# Side-chain swaps in a minibinder against a MalT-like TPR protein

The target is a MalT-like TPR region domain-containing protein from Bradyrhizobium canariense, possibly just one domain of it.

Target sequence: MEQARLAIAASSEIRDRWCLPRIHTICGRILQSLGEIDAAEANLRMAVDIAAAQSAKGAQLQAASSLGRLWLGQGKPQQAREMLAPVYCWFTEGFETRDLKMAKVLLDELSA

The site is largely helical, with neighboring loops. It offers the nonpolar side chains of Trp18, Leu20, Ile23, Ile26 and Ile30, along with the positive charges of Arg17, Arg22, Arg29, Arg98 and Lys101. Facing it is a 70-residue minibinder that makes contact through two helices and a loop.

Starting binder: SRKDAARKLYAKLEKKYGALDKKLNESEAELDKVGEHSEAAKKLDYKEDDIEYAMFYIYKQAQKVYKILQ

Co-folded model of the target and the binder:
């Protein structure tokens, strides 16, 4: 998946200026709201993978938080926690930002 | 030509997407400065939702246009 995604991005003009982790996170959230759950998950997994490959930790946190909330809604809190916790724990600063505050709220929910 | 029109539309969509991405970054930065449950935070959340829907629509249009260019 990740290598195929990166090869497509390298060969596709559409992906050079579109901030791929962000748009896939947005697509995932919108598709989820439309009830397209499989497509939503696919977009969010791509966003996490692309952000990780780019070392874009902020985008990775946003994508992982969205994916974690999707999995929580599917009754998969352990899977969500195992995915989100390492991403959250990478940070050593910025805990006043909404993204990190919301990720912490989600992690607490995933542990309840 | 059809490809010429598609190239012009793709460039327009890319520019519009980039402008919205910039506004989203600015909104997220402003959101970090306000109280989480304030009226200002609620307004920023609505603004961000509107921007994200616009970006999604533009991206879907760009995907369609890109197929013409291939």
């Amino acid at each position: 998946m990740e290598q195929a995604r990166l090869a497509i991005a390298a060969s596709s003009e559409i992906r050079d200026r579109w901030c791929l982790p962000r748009i896939h996170t947005i697509c995932g959230r919108i598709l989820q709201s439309l009830g397209e759950i499989d497509a939503a998950e696919a977009n969010l997994r791509m966003a996490v993978d692309i952000a990780a490959a780019q070392s874009a930790k902020g985008a990775q946190l946003q994508a992982a938080s969205s994916l974690g909330r999707l999995w929580l809604g599917q009754g998969k809190p352990q899977q969500a926690r195992e995915m989100l916790a390492p991403v959250y724990c990478w940070f050593t600063e910025g805990f006043e930002t909404r993204d990190l505050k919301m990720a912490k709220v989600l992690l607490d929910e995933l542990s309840a | 030509s059809r490809k010429d029109a598609a190239r012009k539309l793709y460039a327009k969509l890319e520019k519009k997407y980039g402008a919205l991405d910039k506004k989203l970054n600015e909104s997220e930065a402003e959101l970090d400065k306000v109280g989480e449950h304030s009226e200002a935070a609620k307004k920023l959340d609505y603004k961000e939702d509107d921007i994200e829907y616009a970006m999604f629509y533009i991206y879907k249009q760009a995907q369609k246009v890109y197929k013409i260019l291939q």

Every structure and outcome here is a computed prediction, untested by experiment. Each mutant is built from, and compared with, the best design so far, and swaps always name binder residues.

## p.Ile58Thr

Ile58, in the binder's second helix, rests against target Trp18. What happens if it becomes a smaller, more polar threonine?

Result: The swap is predicted to be harmless, with no gain either, and is not kept. Threonine still lies against Trp18, so a shorter branched side chain seems sufficient.

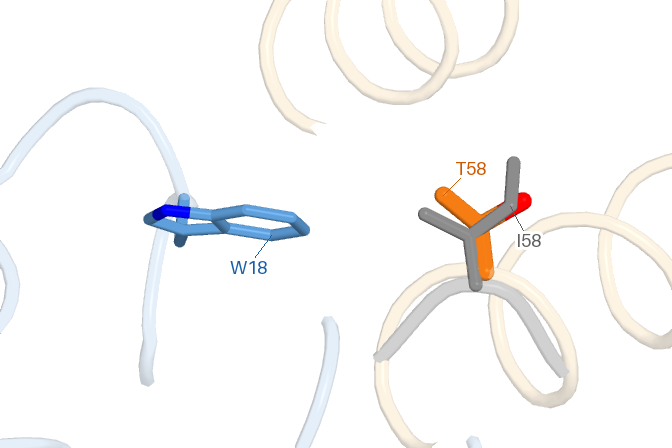
The p.Ile58Thr swap beside target Trp18, with the old side chain in gray, the new one in orange and target residues in blue. These views use one predicted model apiece and draw its polar contacts as dashes; the text follows the consensus of the predictions, so the two can differ.

## p.Asp21Asn

Asp21, in the first helix, meets target Arg22 through packing, a salt bridge and a backbone hydrogen bond. How does a neutral residue of similar shape fare?

Result: The mutant ranks higher and becomes the best design so far. Asn21 keeps the backbone bond and replaces the salt bridge with a hydrogen bond. Binder Tyr59 gains target Leu20, while binder Ile58 leaves Trp18. With binder Glu28 already pairing with Arg22, a neutral partner may fit this spot better.

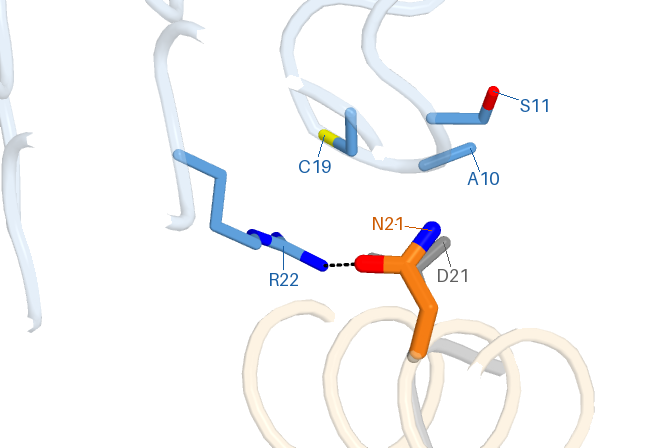
The p.Asp21Asn swap with target Ala10, Ser11, Cys19 and Arg22.

## p.Tyr10Trp/p.Glu28Tyr/p.Tyr59Phe

In the first helix, Tyr10 packs against and hydrogen-bonds to target Trp18, and Glu28 pairs with target Arg22. Tyr59, in the second, covers target Trp18, Leu20 and Ile23. What do these aromatic replacements do?

Result: The predicted effect is strongly negative, and no reliable binding pose emerges. The swaps remove tyrosine hydroxyls and a negative charge, but the blame cannot be divided among them.

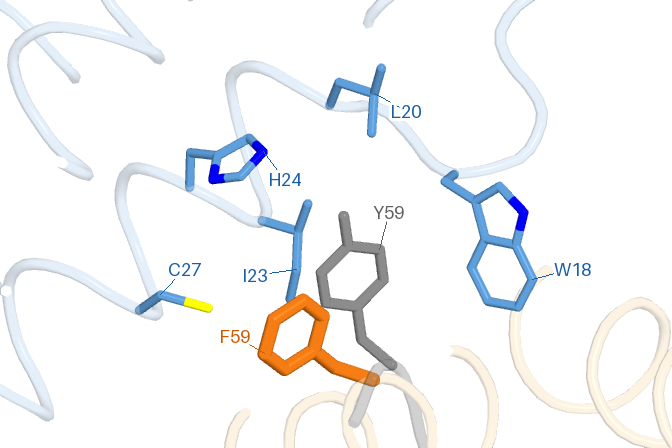
The p.Tyr59Phe swap, laid onto the earlier design's pose, with target Trp18, Leu20, Ile23, His24 and Cys27.

## p.Glu52Ile

Glu52, in the second helix, lies against target Ile26 and forms a salt bridge with target Arg29. What if it turns entirely nonpolar?

Result: This mutant ranks far lower, and its placement on the target is uncertain. Isoleucine could in principle pack against Ile26 but cannot pair with Arg29, which suggests the charge matters.

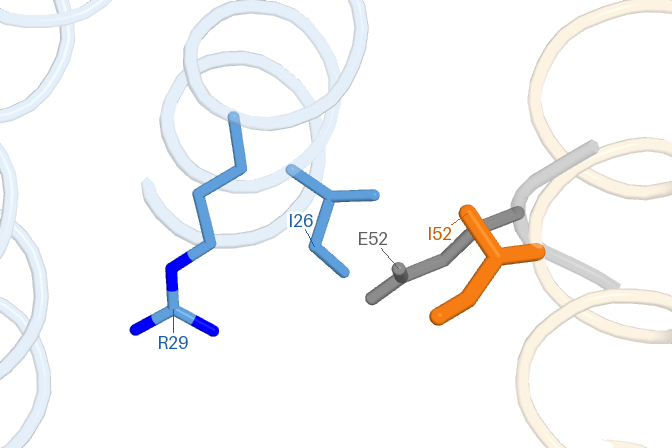
The p.Glu52Ile swap with target Ile26 and Arg29.

## p.Asn21Ser

Asn21 hydrogen-bonds to target Arg22, including through a backbone bond. How does a shorter polar residue compare?

Result: The mutant is predicted to bind more weakly. Serine still hydrogen-bonds to Arg22, and binder Ile58 returns to Trp18, but the backbone bond disappears. Serine may be too small to preserve the local geometry.

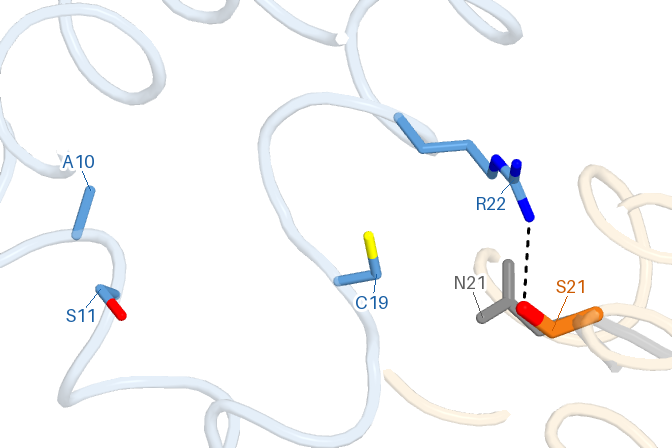
The p.Asn21Ser swap with target Ala10, Ser11, Cys19 and Arg22.

## p.Glu14Gln/p.Glu28Leu/p.Glu52Met

Glu14, in the first helix, packs against target Arg17 and Trp18 and pairs with that arginine. Glu28 pairs with target Arg22, and Glu52 with target Arg29 while touching Ile26. What follows when all of them become neutral?

Result: The combination is expected to hurt badly, and it yields no trustworthy pose. Losing salt bridges across the site is a plausible cause, though no single swap is isolated.

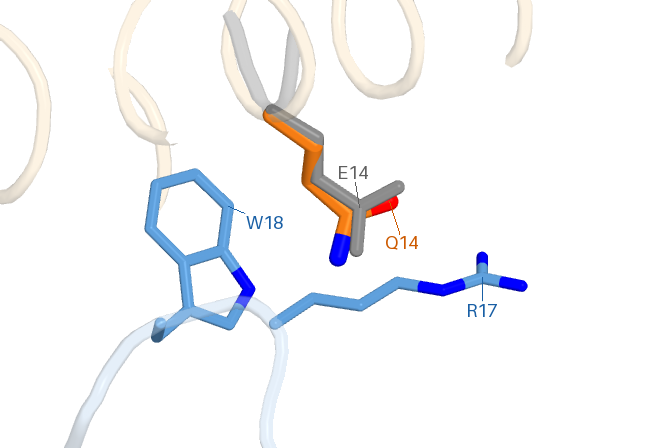
The p.Glu14Gln swap, laid onto the earlier design's pose, with target Arg17 and Trp18.

## p.Asn21Gln

Glutamine carries the same amide that Asn21 presents to target Arg22, one carbon farther out. What does the extra reach do?

Result: The mutant ranks lower. Gln21 only grazes target Arg17, Trp18, Cys19 and Arg22, and the hydrogen bonds are gone. Added packing elsewhere, on target Ile14 and Trp18, does not compensate. Length seems to matter here as well as chemistry.

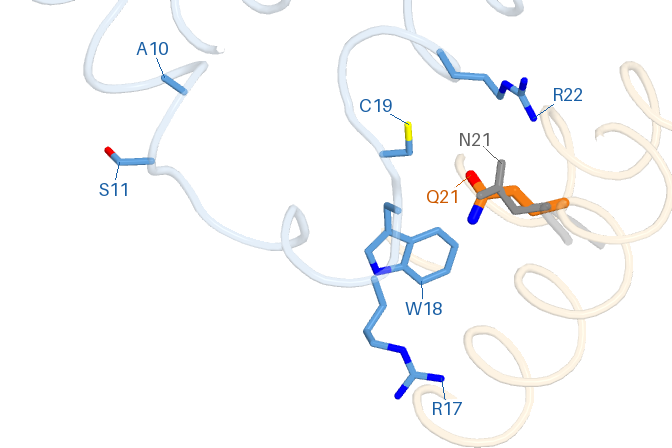
The p.Asn21Gln swap with target residues including Arg17, Trp18, Cys19 and Arg22.

## p.Ala62Lys

Ala62, in the second helix, sits against target Trp18. What happens with a long, positively charged lysine there?

Result: The swap is predicted to be very harmful. Lys62 finds no lasting contact and the pose shifts. Binder Tyr59 picks up target Cys27, but binder Tyr10 and Glu14 lose their hold on Trp18. Lysine is probably too large or too polar for this spot.

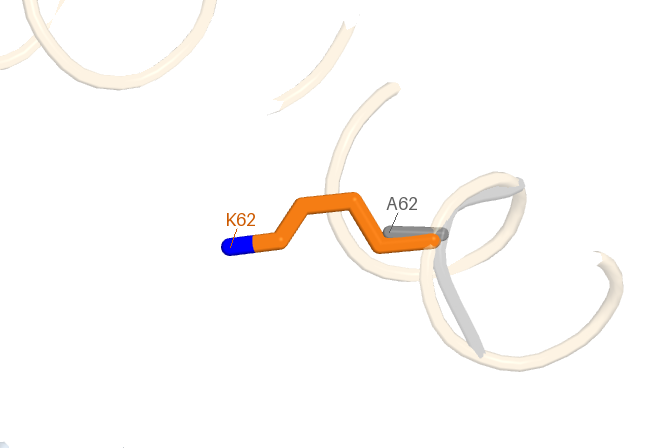
The p.Ala62Lys swap in an overlay of the two binders, with no target residue close enough to draw.

## p.Glu14Gln/p.Tyr17Asp/p.Leu31Ile

These positions all lie in the first helix. Glu14 contacts target Arg17 and Trp18, Tyr17 packs against target Trp18 and Ile23 and hydrogen-bonds to the Trp18 backbone, and Leu31 leans on target Arg98. How do the swaps fare together?

Result: The mutant ranks far lower and docks differently. Gln14 brushes target Cys27, Asp17 touches only Ile23, and Ile31 has no steady partner. Losing the grip on Trp18 may be responsible, but the swaps cannot be judged separately.

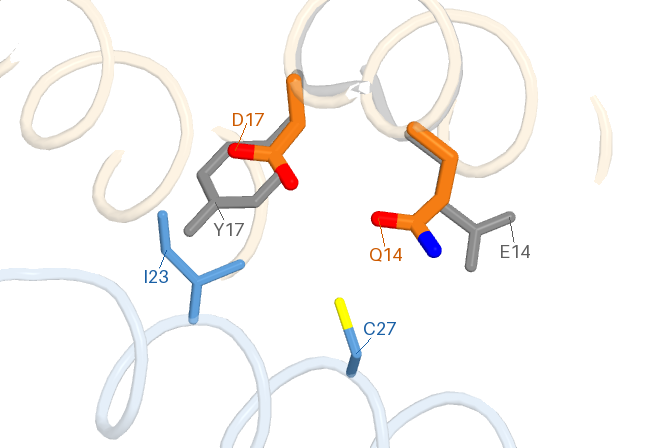
The p.Tyr17Asp and p.Glu14Gln swaps in an overlay of the two binders, with target Ile23 and Cys27.

## p.Glu36Gln

Glu36, in the binder's loop, makes only glancing contact with target Lys101 in the best design so far. Does its charge matter?

Result: The predicted effect is neutral, and glutamate stays. Gln36 brushes Lys101 just as lightly, so the charge seems to contribute little in this design.

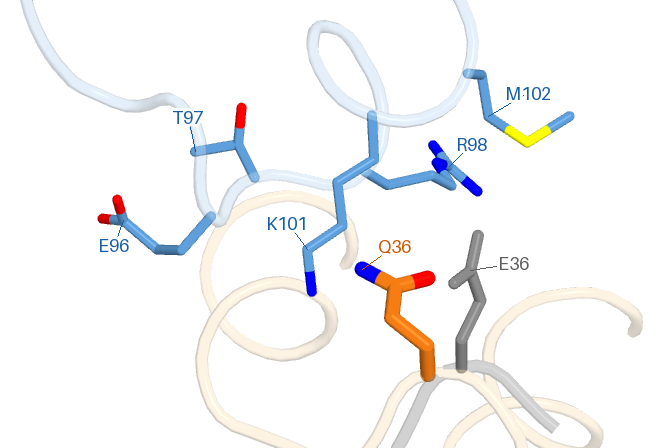
The p.Glu36Gln swap with target Glu96, Thr97, Arg98, Lys101 and Met102.

## p.Leu31Val

Leu31 packs against target Arg98. What does shortening it to valine do?

Result: The mutant ranks about the same and is not adopted. Val31 has no steady target contact, and the binder takes a different pose. The contacts do not explain why the ranking holds.

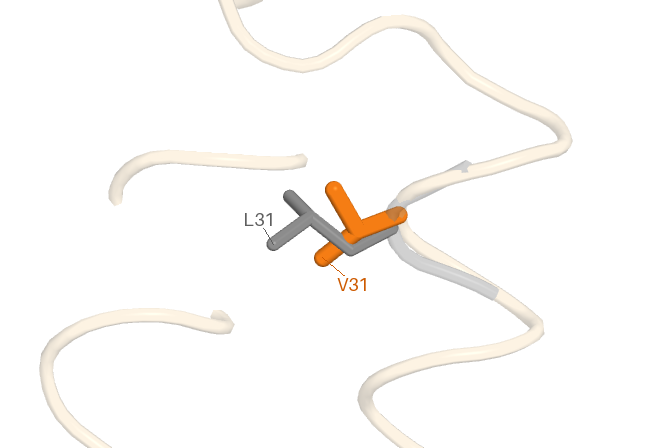
The p.Leu31Val swap in an overlay of the two binders, with no target residue close enough to draw.

## p.Glu52Leu

Glu52 touches target Ile26 and pairs with target Arg29. How does leucine, which suits a helix better than isoleucine, fare here?

Result: Binding is predicted to be much weaker, with no dependable pose. Since both nonpolar shapes fare badly, the missing carboxylate is a likelier cause than branching.

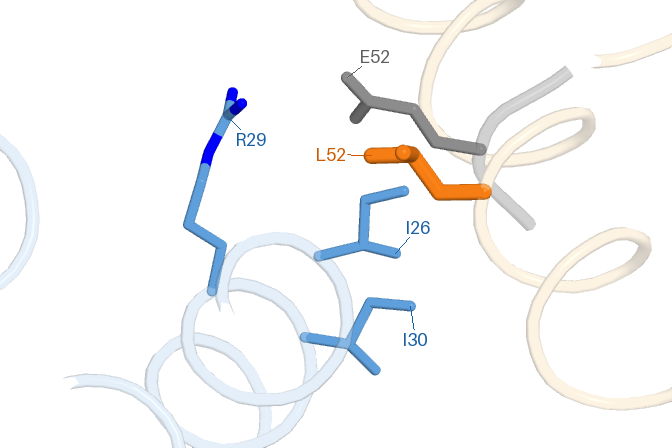
The p.Glu52Leu swap with target Ile26, Arg29 and Ile30.

## p.Glu28Trp

Glu28 forms a salt bridge with target Arg22, and aromatic rings can also pair with arginine. What does tryptophan do here?

Result: The swap is expected to hurt. Trp28 does pack against Arg22, but the salt bridge goes, as do the backbone bonds linking binder Asn21 to Arg22 and binder Asp32 to target Arg98. The bulky ring may disturb its neighbors.

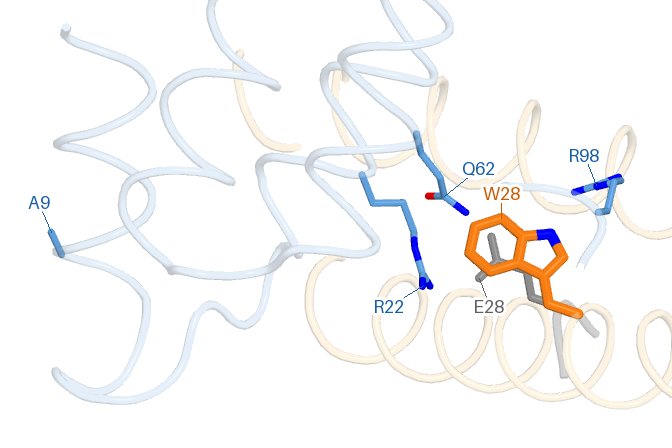
The p.Glu28Trp swap with target Ala9, Arg22, Gln62 and Arg98.

## p.Asn21Asp/p.Glu30Ala/p.Glu36Arg

Asn21 hydrogen-bonds to target Arg22, Glu30 in the first helix has no steady target contact, and Glu36 grazes target Lys101. What comes of rearranging these charges?

Result: The mutant ranks far lower. Asp21 forms a salt bridge with Arg22 but lacks the backbone bond, Ala30 makes no lasting contact, and Arg36 skims target Met102 and Val105. Undoing the earlier gain at position 21 probably explains part of the drop.

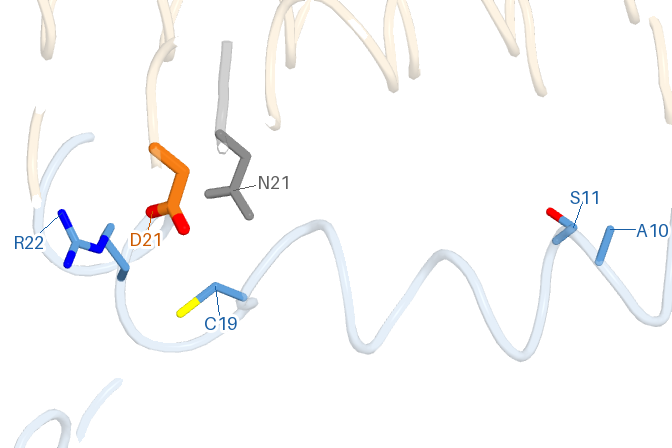
The p.Asn21Asp swap with target Ala10, Ser11, Cys19 and Arg22.

## p.Glu36Val/p.Glu52Pro/p.Phe56His

Glu36 lightly touches target Lys101. In the second helix, Glu52 contacts target Ile26 and Arg29, and Phe56 covers target Cys27 and Ile30. What is the effect of replacing them all?

Result: The predicted effect is strongly negative. The pose changes, and none of the new residues holds a contact. Proline may distort the helix as well as remove the charge, and histidine is more polar than phenylalanine, but their shares are unknown.

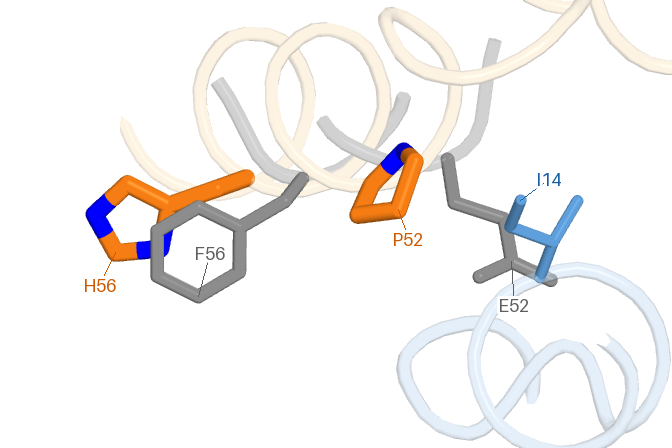
The p.Glu52Pro and p.Phe56His swaps in an overlay of the two binders, with target Ile14.

## p.Glu36Arg

Glu36 sits at the edge of the interface, just reaching target Lys101. What does reversing its charge do on its own?

Result: The swap is predicted to be harmful. Arg36 leaves Lys101 and only brushes target Met102. Since neutral glutamine is tolerated, repulsion from nearby positive charges, or arginine's bulk, is a likelier cause than the lost acid.

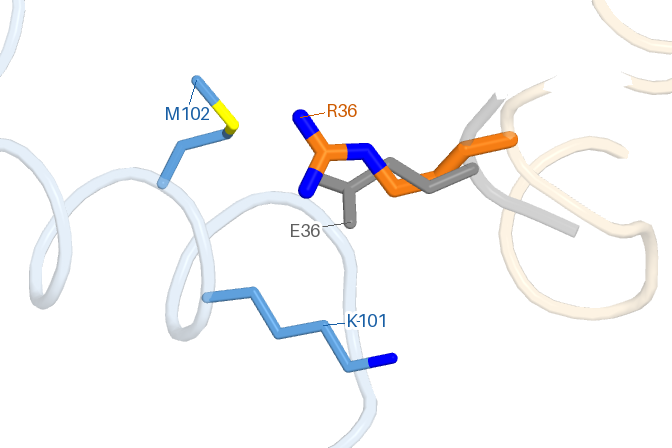
The p.Glu36Arg swap with target Lys101 and Met102.

## p.Asn25Asp/p.Asp45Glu/p.Tyr57Lys

Asn25, in the first helix, hydrogen-bonds to target Arg22. In the second, Asp45 pairs with target Arg98, and Tyr57 has no steady target contact. How does this combination fare?

Result: The mutant is predicted to bind more tightly and becomes the best design so far, carrying all these swaps forward. Asp25 forms a salt bridge with Arg22, Glu45 maintains the one with Arg98, and Lys57 has no steady partner. Meanwhile, binder Tyr53 and Met55 lose their packing on target Ile30 and Ile26, and binder Glu28 comes near the like charge of target Asp99. The new salt bridge may help, but no swap can be credited alone.

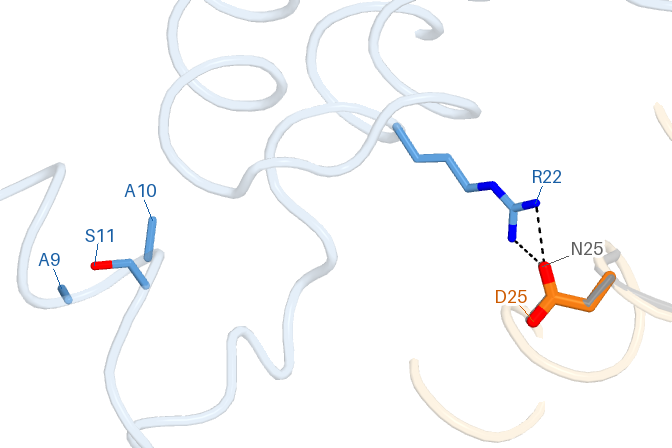
The p.Asn25Asp swap with target Ala9, Ala10, Ser11 and Arg22.

## p.Glu14Phe/p.Tyr17Val/p.Met55Trp

Glu14 contacts target Arg17 and Trp18, and Tyr17 holds target Trp18 and Ile23. Met55, in the second helix, grazes target Arg22, Ile23 and Ile26. What does this nonpolar set do?

Result: The mutant ranks far lower and cannot be placed reliably on the target. The swaps remove a charge and a hydrogen-bonding ring near Trp18 and add bulk elsewhere, any of which could contribute.

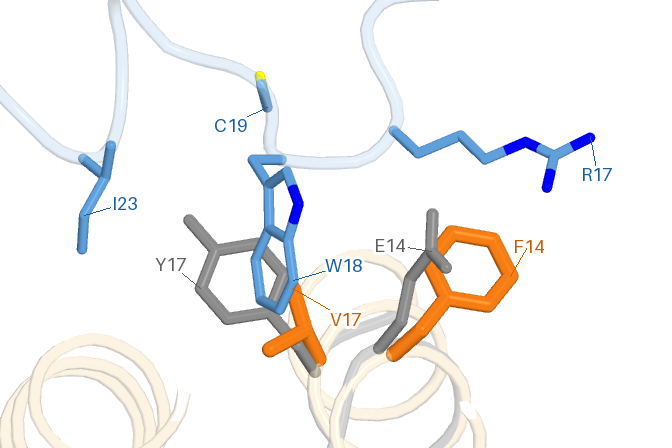
The p.Glu14Phe and p.Tyr17Val swaps, laid onto the earlier design's pose, with target Arg17, Trp18, Cys19 and Ile23.

## What this target wants from a binder

The best design overall carries p.Asp21Asn/p.Asn25Asp/p.Asp45Glu/p.Tyr57Lys. It ranks higher than the start, and its interface is predicted with confidence.

Final binder: SRKDAARKLYAKLEKKYGALNKKLDESEAELDKVGEHSEAAKKLEYKEDDIEYAMFKIYKQAQKVYKILQ

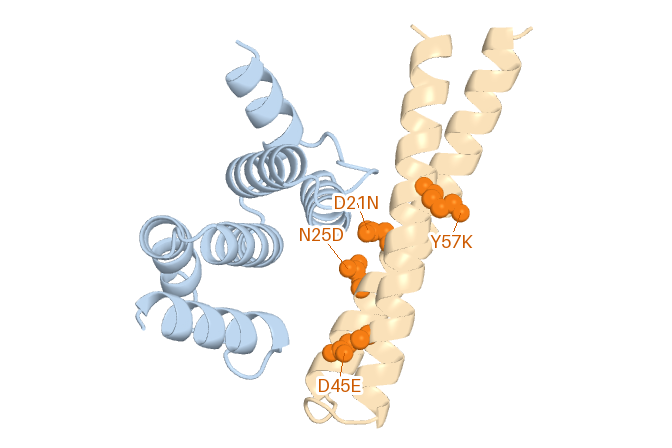
The whole final complex, with the target in pale blue, the binder in pale orange and the side chains that differ from the start as orange spheres.

The predictions favor a close fit around target Trp18, supplied by binder Tyr10, Glu14, Tyr17, Tyr59 and the small Ala62. Binder Tyr59 and Phe56 also cover the nonpolar patch of target Leu20, Ile23, Cys27 and Ile30. The tyrosines and Phe56 change only in combinations, so their individual importance is inferred from contacts.

Acidic binder residues meet the target's positive charges: Glu14 pairs with Arg17, Asp25 and Glu28 with Arg22, Glu52 with Arg29, Glu45 with Arg98, and Glu36 with Lys101. The evidence is strongest for Glu52. Binder position 21 is an exception, where neutral asparagine outranks aspartate, serine and glutamine beside Arg22.

Modest swaps at binder positions 31, 36 and 58 leave the ranking unchanged. The predictions argue against nonpolar residues at 52, tryptophan at 28, lysine at 62, arginine at 36, and removing several salt bridges at once.